# Substitutions in a Minibinder for a CRAL-TRIO Domain-Containing Protein

The target is a CRAL-TRIO domain-containing protein from a viral metagenome, and the binder is a 92-residue minibinder.

Target sequence: MNYNIINNNLTTKNLNINANINLKLNEEKLQELLNNFCHIKINNEIEIHYKFFKIINTFIDQNYILNYLIFIVENILKNYETFIVHVNIEKLTLLEIEKNRLFVQEMSNVLKEKFPDKLEVCNIYEGSFIFKQIYNLLAIFIDKKTLKKIRFQE

Starting design, the first template: DEIRERRRKKFERYLRALDKLVESQLKRLNEEQARVLRKRFAEDKEMLKRKFERVMRSGSDDDYDAFVEEVERVIAYYFDNFLDVVLEEFNN

In silico complex, binder last:
């Protein structure tokens, strides 16, 4: 199934390879990788996989990743009043949350400023055994409204 | 001179980009696949180093531009290969 949400604006300047490289990008493979990271599961539900974020973050600029997420949310909101997020945090460590705190804060700011009251619930999977430590850390970075919508699942 | 040194530093940055791409692949490969990739990469890297020195001796701007395009093709090859390796993880 073709995923039609990815825009064709991923260019070599969005790559953290750090060499002013004029690459001929394989759009289908890049789209598939971004799809594995984040896609519309069904209706207004977005599925995000941290293990693919970890890979993408090594070579794609975080501003591009953020704009990709905003683009997906904007597309959902054309037909739905709210959106739901499912996050699989397999392989996520507390150290990695701290390392990416600016990105987490920017995501929180986007939800608050661009999408006020549009997040219905954020379900977090594969983190139930460390959920208290994750929650306490997120409470430092994220506004109370967003924090109240976070649910840790099995 | 300054131009030659600037070009050498840029080439070193290209080599570091290749190193990162190959390292990322090696983390996801078994021992036999990793051995094959390391050998291939060592050969490609040595070839690029030899061509770089030849181009610097000639002093030709056209030769340098062609060399940069070749380096970019090698990087594109390893980037594409890295994408294949990563995408296979999702399908398994």
């Amino acid at each position: 199934m073709n995923y039609n949400i990815i825009n064709n604006n991923l260019t070599t300047k969005n790559l953290n390879i750090n060499a002013n490289i004029n690459l001929k990008l394989n759009e289908e493979k890049l789209q598939e990788l971004l799809n594995n990271f984040c896609h519309i599961k069904i209706n207004n539900e977005i599925e995000i996989h941290y293990k693919f974020f970890k890979i993408i973050n090594t070579f794609i600029d975080q501003n591009y990743i953020l704009n990709y997420l905003i683009f997906i949310v904007e597309n959902i909101l054309k037909n739905y009043e709210t959106f739901i997020v499912h996050v699989n945090i397999e392989k996520l460590t507390l150290l990695e949350i701290e390392k990416n705190r600016l990105f987490v804060q920017e995501m929180s700011n986007v939800l608050k400023e661009k999408f006020p009251d549009k997040l219905e619930v954020c379900n977090i999977y594969e983190g139930s055994f460390i959920f208290k430590q994750i929650y306490n850390l997120l409470a430092i970075f994220i506004d109370k409204k967003t924090l109240k919508k976070i649910r840790f699942q099995e | 001179d300054e131009i030659r040194e600037r070009r050498r530093k840029k080439f070193e940055r290209y080599l570091r980009a290749l190193d990162k791409l190959v390292e990322s692949q090696l983390k996801r490969l078994n021992e036999e696949q990793a051995r094959v990739l390391r050998k291939r990469f060592a050969e490609d890297k040595e070839m690029l180093k030899r061509k770089f020195e030849r181009v610097m001796r000639s002093g030709s701007d056209d030769d340098y531009d062609a060399f940069v395009e070749e380096v970019e093709r090698v990087i594109a090859y390893y980037f594409d290969n890295f994408l294949d390796v990563v995408l296979e993880e999702f399908n398994n």

Every structure and every outcome below is computed: the effect of each substitution is inferred from a predicted model of the complex, and nothing has been measured.

## 1. A17F

Position 17 of the binder lies in helix 1. A17F exchanges a very small side chain for a large aromatic one. How does this mutant compare with the template, here the starting design?

Result: A17F is strongly favored by the calculation and becomes the new template. In the starting design, binder A17 touches only target I17. The new F17 reaches target N16, I17 and F59. Nearby, binder K10 gains contact with target A19, Y14 gains contact with target I17, and R13 hydrogen-bonds to the backbone of target N18. A likely reason is that the larger nonpolar ring covers more of the target's nonpolar surface.

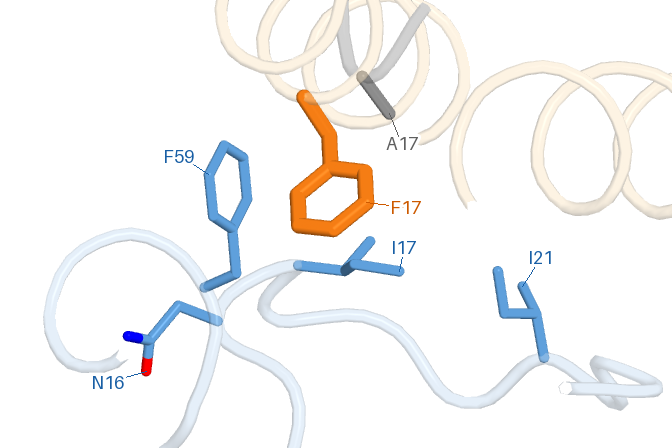
Close-up of A17F, with the old side chain in gray, the new one in orange and target residues N16, I17, I21 and F59 in blue. In every panel, a dashed line is a polar contact in that particular model; the text counts only contacts that most of the models share.

## 2. R28H + E72Q + F79Y

This mutant changes one residue in helix 1 (R28) and two in helix 3 (E72 and F79). Histidine replaces arginine, glutamine replaces glutamate, and tyrosine adds a hydroxyl to the phenylalanine ring. Is the combination better or worse than the template?

Result: The calculation strongly disfavors it, and the template stays. There, binder R28 touches target I55; E72 contacts target I21, N22 and L23 and hydrogen-bonds to the backbone of N22; F79 lies against target L15, L25 and F59. The mutant's model gives no reliable placement for any of the three new side chains. The added hydroxyl may suit F79's nonpolar surroundings poorly, but the trial cannot say which substitution matters most.

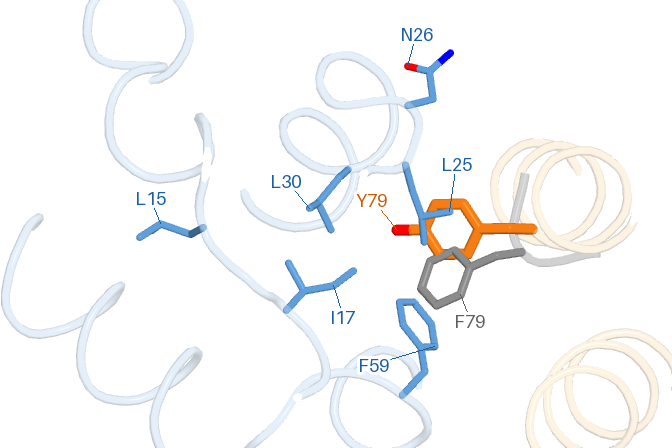
Close-up of F79Y with target residues L15, I17, L25, N26, L30 and F59.

## 3. D80P

D80 sits in helix 3 and carries a negative charge. Proline has no charge and fits poorly inside a helix. What does this single substitution do to the template?

Result: D80P is strongly disfavored by the calculation, so the template is unchanged. Binder D80 rests against target K29 and forms a salt bridge with it, whereas P80 has no dependable position in the model. Proline would remove the charge and probably disturb the helix as well; this trial cannot separate the two effects.

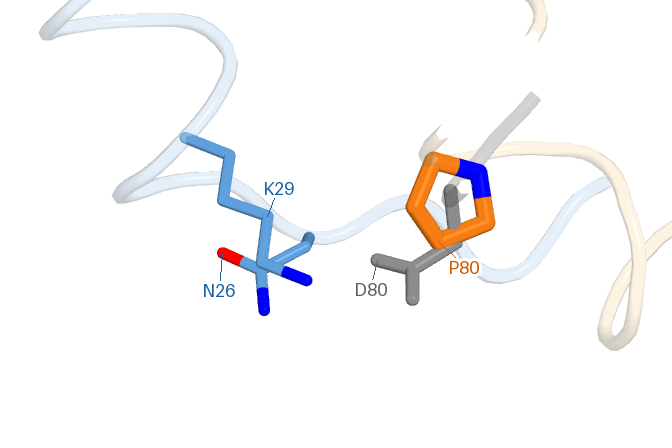
Close-up of D80P, laid onto the earlier design's pose, with target residues N26 and K29.

## 4. E72K

E72, in helix 3, is acidic. Lysine is similarly long but reverses the charge. Where does the mutant land relative to the template?

Result: The calculation is neutral on E72K, which comes out about level with the template and is not carried forward. Binder E72 contacts target I21, N22 and L23 and hydrogen-bonds to the backbone of N22. K72 only grazes the same three residues, without that hydrogen bond. Binder K10, R13 and Y14 also lose their contacts with target A19, the N18 backbone and I17, respectively. These losses would suggest a poorer mutant, so the contacts do not explain the neutral outcome.

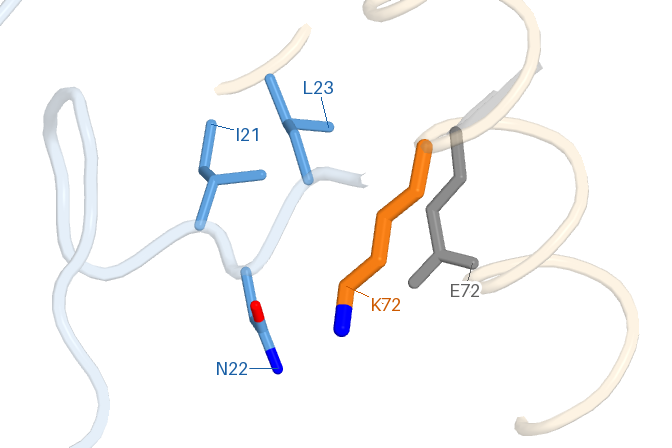
Close-up of E72K with target residues I21, N22 and L23.

## 5. L21P

L21 is a nonpolar residue in helix 1. Proline is also nonpolar, but it is shorter and lacks the backbone hydrogen that a helix normally uses. Is the exchange tolerated?

Result: L21P is strongly disfavored by the calculation, and the template remains. Binder L21 lies against target F59, a contact that cannot be placed with confidence once proline is present. Because proline is itself nonpolar, disruption of helix 1 is the likelier explanation.

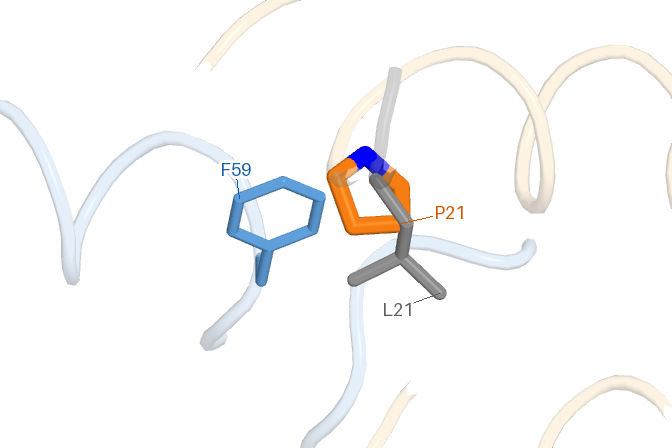
Close-up of L21P, laid onto the earlier design's pose, with target residue F59.

## 6. L21Y + F90I + N91P

Here tyrosine replaces L21 in helix 1, while isoleucine and proline replace the neighbors F90 and N91 in helix 3. How does the calculation treat the three together?

Result: They are strongly disfavored, leaving the template in place. In it, binder L21 touches target F59, F90 lies against target K51, F52 and I55, and N91 hydrogen-bonds to target E32. None of these contacts survives reliably in the mutant. Losing the F90 ring and placing proline in helix 3 are both plausible causes, but nothing here isolates either.

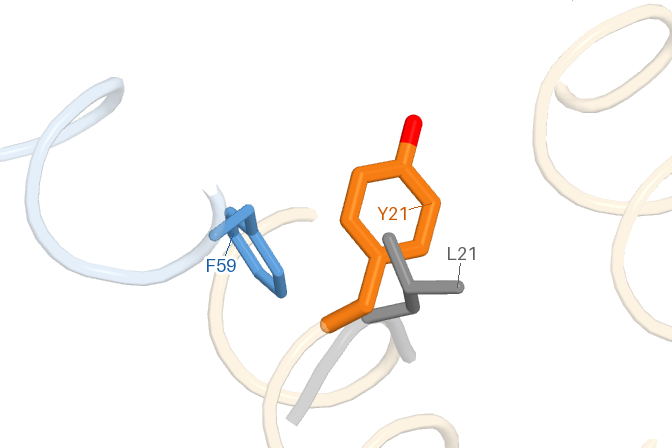
Close-up of L21Y, laid onto the earlier design's pose, with target residue F59.

## 7. E72L + F79W + F82L

All three substitutions fall in helix 3. Leucine replaces the acidic E72, tryptophan enlarges the aromatic group at F79, and leucine removes the ring at F82. Does this more uniformly nonpolar set improve on the template?

Result: No; the mutant is strongly disfavored by the calculation and the template stands. Binder E72 had contacted target I21, N22 and L23, F79 had contacted target L15, L25 and F59, and F82 had contacted target I55 and F59. The model no longer positions any of the three convincingly. Tryptophan may be too bulky for the space F79 occupies, though the shared outcome cannot be assigned to it.

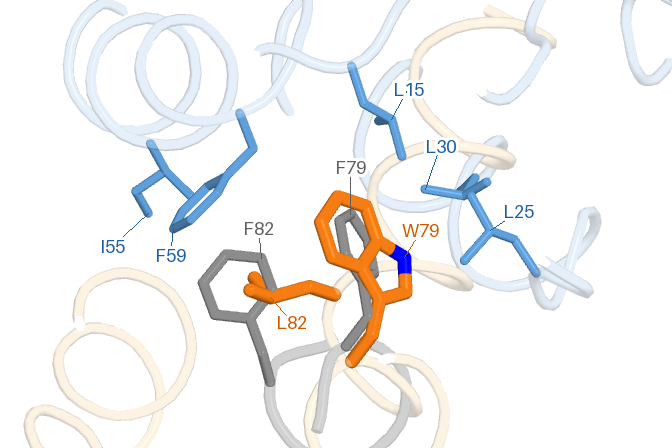
Close-up of F79W and F82L, laid onto the earlier design's pose, with target residues L15, L25, L30, I55 and F59.

## 8. F79L + L83N + F90L

Two helix 3 phenylalanines become leucine, and between them L83 becomes the polar asparagine. What is the combined effect?

Result: The calculation strongly disfavors this mutant, so the template carries on. Its F79 contacts target L15, L25 and F59; L83 contacts target K29 and L30; F90 contacts target K51, F52 and I55. All three lose a credible placement. The set removes two aromatic rings and one nonpolar side chain, which may together weaken the predicted nonpolar contact, but their shares are unknown.

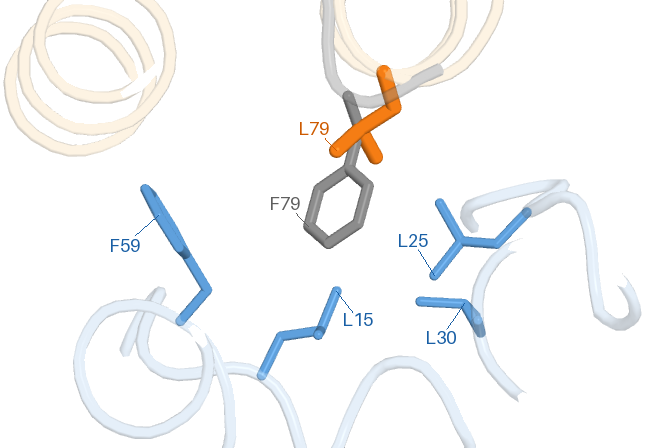
Close-up of F79L, laid onto the earlier design's pose, with target residues L15, L25, L30 and F59.

## 9. F79L

Now the helix 3 substitution F79L stands alone. Leucine keeps the position nonpolar but gives up the aromatic ring. Is that enough to hold the template's standing?

Result: It is not: F79L by itself is strongly disfavored by the calculation, and the template is kept. The contacts of binder F79 with target L15, L25 and F59 are not confidently recovered by L79. Since both side chains are nonpolar, the inference is that the size and flat shape of the ring matter here. This substitution alone could account for the outcome of trial 8.

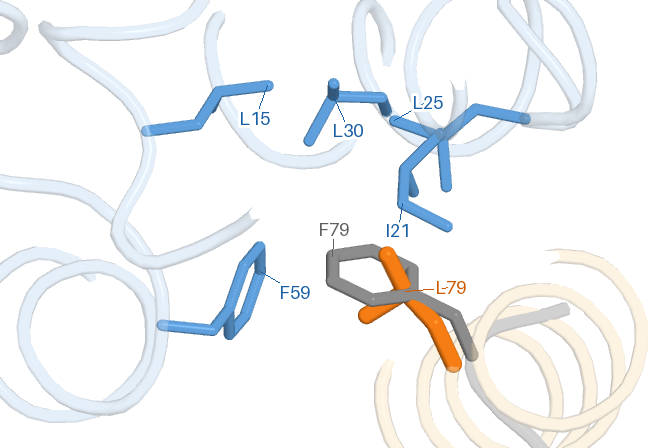
Close-up of F79L with target residues L15, I21, L25, L30 and F59.

## 10. F17L + L83Q + L87Y

In this mutant, leucine replaces F17 in helix 1, while in helix 3 L83 becomes polar glutamine and L87 becomes the larger, aromatic tyrosine. How does it fare against the template?

Result: It is strongly disfavored by the calculation, and the template does not change. Binder F17 touches target N16, I17 and F59, L83 touches target K29 and L30, and L87 touches target K29, E32 and L33. None of the replacements is placed reliably. Glutamine may be a poor match for target L30, but the three effects remain entangled.

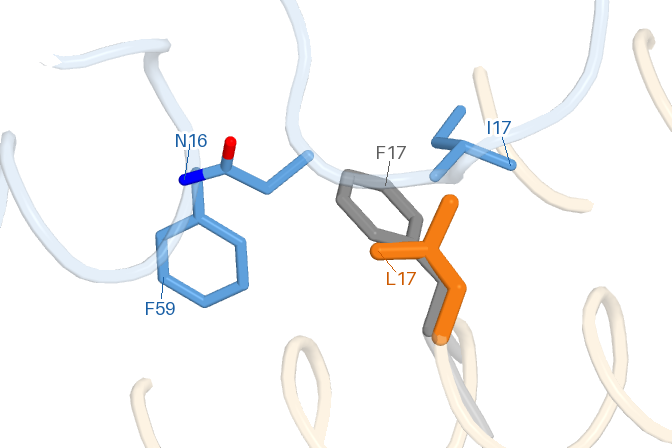
Close-up of F17L, laid onto the earlier design's pose, with target residues N16, I17 and F59.

## 11. L21Q + V86I + L87F

L21 in helix 1 becomes polar. In helix 3, V86 gains a little bulk as isoleucine and L87 becomes aromatic. Does the calculation prefer the mutant or the template?

Result: The template, by a large margin; the mutant is strongly disfavored. Binder L21 normally meets target F59, V86 meets target I55, and L87 meets target K29, E32 and L33, yet the mutant shows no trustworthy version of these contacts. Polar glutamine facing the F59 ring is one plausible problem, not an isolated one.

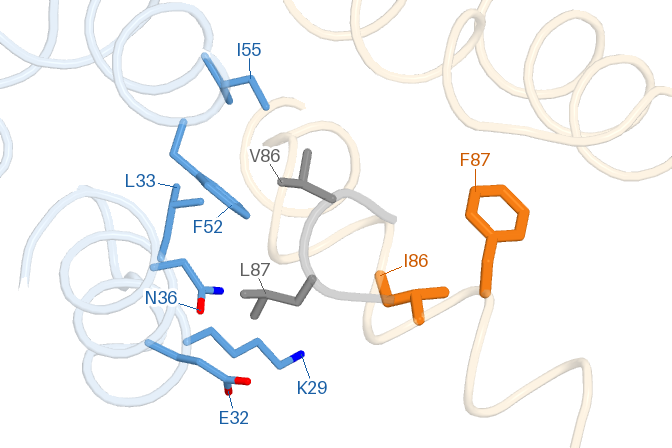
Close-up of L87F and V86I, laid onto the earlier design's pose, with target residues K29, E32, L33, N36, F52 and I55.

## 12. R28A + F79P + F90N

Alanine shortens R28 in helix 1, and in helix 3 proline replaces F79 and asparagine replaces F90. What happens to the prediction?

Result: This mutant too is strongly disfavored by the calculation, and the template is retained. The template's R28 touches target I55, F79 touches target L15, L25 and F59, and F90 touches target K51, F52 and I55; the model supports none of the replacements. F79 already proved sensitive to leucine, so proline there is a likely contributor, though R28A and F90N are not tested separately.

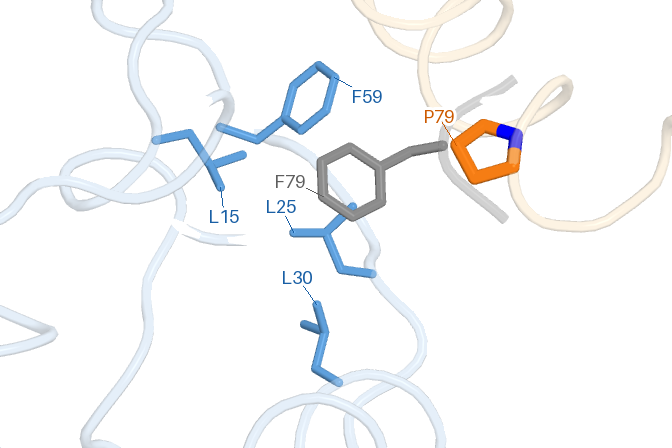
Close-up of F79P, laid onto the earlier design's pose, with target residues L15, L25, L30 and F59.

## 13. F17Y + E72R + L83K

Tyrosine adds a hydroxyl at position 17 in helix 1. In helix 3, arginine reverses the charge at 72 and lysine introduces one at 83. Where does the balance fall?

Result: The calculation strongly disfavors the mutant, and the template persists. It loses any dependable placement at F17, which contacts target N16, I17 and F59; at E72, which contacts target I21, N22 and L23; and at L83, which contacts target K29 and L30. One plausible reason is that K83 brings a positive charge near the positive target K29, but the trial does not single it out.

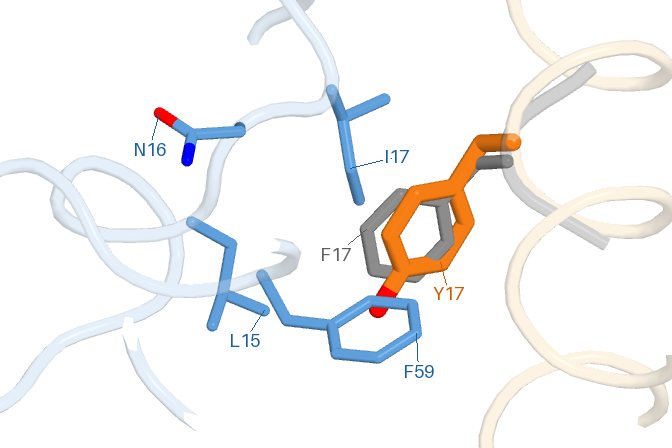
Close-up of F17Y, laid onto the earlier design's pose, with target residues L15, N16, I17 and F59.

## 14. Y14F + F17M + L21F

Three helix 1 positions change, and every replacement is nonpolar: Y14 loses its hydroxyl, F17 its ring, and L21 gains one. Is this reshuffling favored?

Result: It is strongly disfavored by the calculation, so the template continues. There, binder Y14 contacts target I17, A19 and I21, F17 contacts target N16, I17 and F59, and L21 contacts target F59. No replacement has a secure position. The contacts do not show why such similar side chains fare so poorly together.

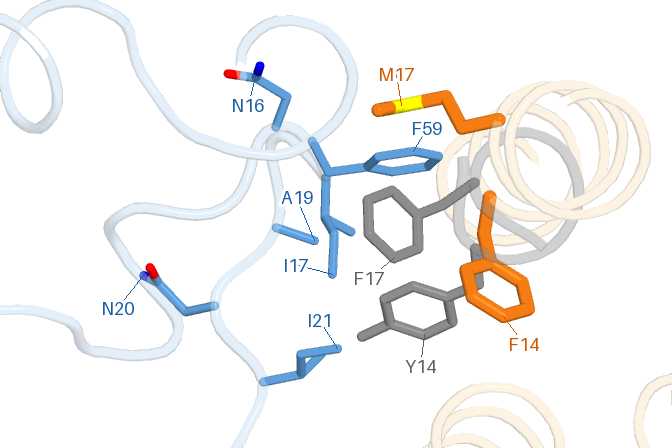
Close-up of Y14F and F17M, laid onto the earlier design's pose, with target residues N16, I17, A19, N20, I21 and F59.

## 15. F90L

F90 lies near the end of helix 3. Leucine, as a lone substitution, keeps it nonpolar but removes the ring. How does the mutant compare?

Result: F90L is strongly disfavored by the calculation, and the template is unchanged. Binder F90 contacts target K51, F52 and I55, and L90 does not reproduce this with any confidence. As at position 79, an aromatic ring seems to be needed, perhaps for its size and shape.

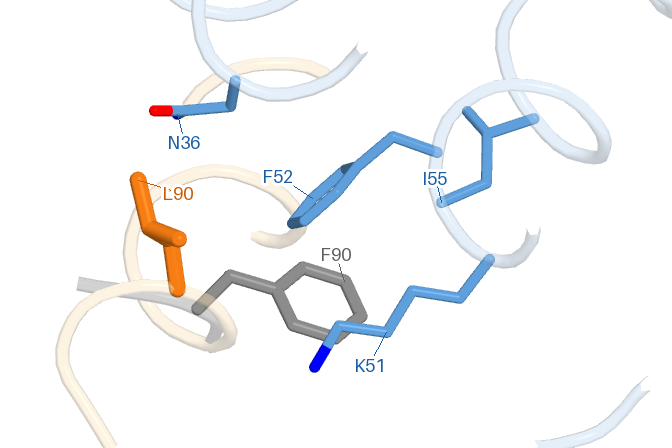
Close-up of F90L with target residues N36, K51, F52 and I55.

## 16. F79K + D80Q + L87T

All three substitutions are in helix 3: lysine replaces an aromatic residue, neutral glutamine replaces an acid, and small, polar threonine replaces leucine. What does the calculation make of them?

Result: They are strongly disfavored, and the template holds. Binder F79 contacts target L15, L25 and F59, D80 forms a salt bridge with target K29, and L87 contacts target K29, E32 and L33; none is convincingly replaced. A charged K79 among nonpolar target residues, and a Q80 unable to form a salt bridge, both look unfavorable, but they are not separated.

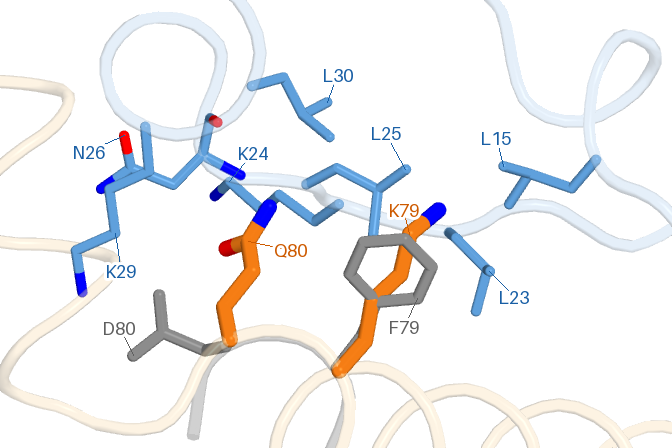
Close-up of F79K and D80Q, laid onto the earlier design's pose, with target residues L15, L23, K24, L25, N26, K29 and L30.

## 17. Q25N + L83M + D84S

Q25 in helix 1 becomes the shorter asparagine. In helix 3, L83 becomes the more flexible methionine and the acidic D84 becomes small, neutral serine. Does the mutant displace the template?

Result: Yes; it is strongly favored by the calculation and becomes the new template. Position 25 has no steady target contact before or after. Binder L83 touches target K29 and L30, and M83 adds L33. The salt bridge from D84 to target K29 gives way to a hydrogen bond from S84. Binder V86 and F90 also gain contact with target L33, and I75 with I21, while K10, Y14 and R28 lose contacts with A19, I17 and I55. Methionine's longer nonpolar chain may help reach L33, but credit belongs to the set.

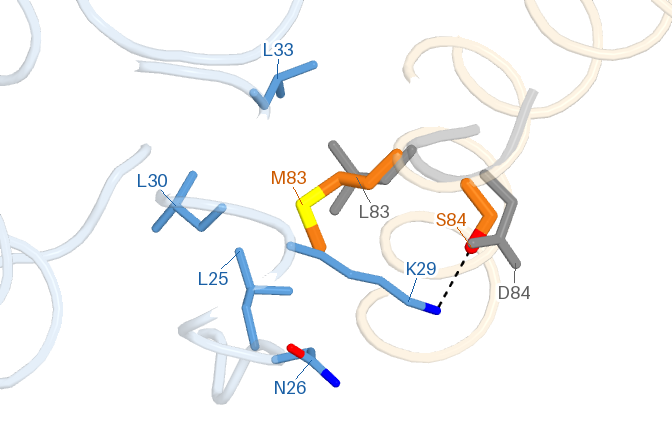
Close-up of L83M and D84S with target residues L25, N26, K29, L30 and L33.

## 18. R28F + E72K + F90A

Phenylalanine replaces R28 in helix 1. In helix 3, lysine replaces E72 and tiny alanine replaces F90. How does this compare with the updated template?

Result: The mutant is disfavored by the calculation, and the template from trial 17 stays. Binder R28 had only a marginal contact with target I55, and F28 has no steady one. E72 gives up its hydrogen bond to the N22 backbone, and K72 touches target L23 instead. F90 had contacted target L33, N36, F52 and I55; A90 keeps only F52, which V86 now also touches. The smaller side chain at 90 is a plausible cause, since E72K alone was neutral on the earlier template, but the trial does not prove it.

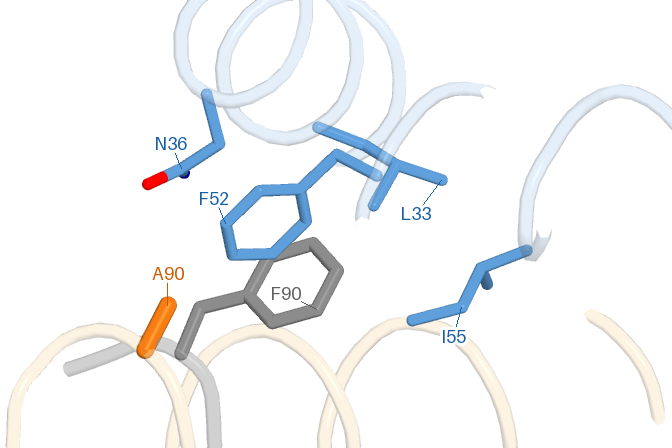
Close-up of F90A with target residues L33, N36, F52 and I55.

## The final design

The best design overall is the mutant from trial 17, carrying A17F, Q25N, L83M and D84S. The calculation strongly favors it over the starting design, and its modelled interface is confident.

Final design: DEIRERRRKKFERYLRFLDKLVESNLKRLNEEQARVLRKRFAEDKEMLKRKFERVMRSGSDDDYDAFVEEVERVIAYYFDNFMSVVLEEFNN

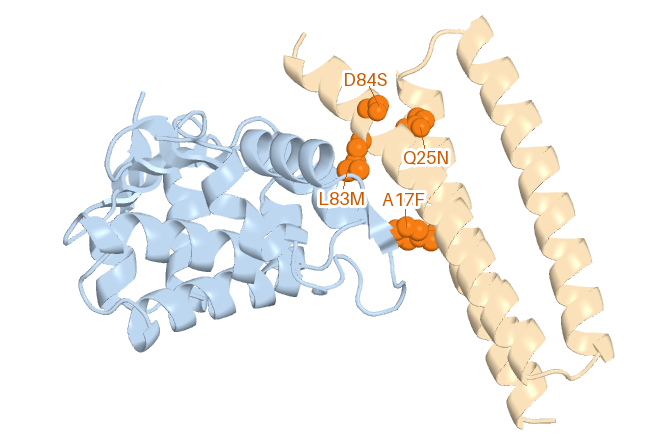
The whole final complex, with the target in pale blue, the binder in pale orange and the side chains that differ from the start as orange spheres.

## What this target wants from a binder

The predictions favor a largely nonpolar binder surface, built from helices 1 and 3, with a few polar contacts at its edge. The clearest needs are aromatic. Phenylalanine is favored over alanine at 17, where it meets target I21 and F59 in the final model. At 79 and 90, even leucine alone is strongly disfavored. F79 serves target I17, L23, L25 and F59, while F90 serves L33, N36, F52 and I55.

Around these rings, nonpolar side chains at 21, 75, 82, 83, 86 and 87 complete the modelled contact. Methionine at 83 belongs to a favored set, while asparagine, glutamine and lysine there appear only in disfavored ones. Every change tried at 21, 82, 86 or 87 is also disfavored, but only L21P was tested alone, and position 75 was never varied.

Target K29 appears to welcome an acid at 80 and a small hydrogen-bonding residue at 84, although the advantage of serine over aspartate is not isolated. Position 72 is more forgiving: glutamate hydrogen-bonds to the backbone of target N22, yet lysine alone scores about the same.

The predictions advise against proline within either helix, most clearly at 21 and 80, and against trading the rings at 79 and 90 for smaller side chains. Polar or charged groups facing the target's nonpolar residues also look unpromising, though that evidence comes mostly from combined substitutions.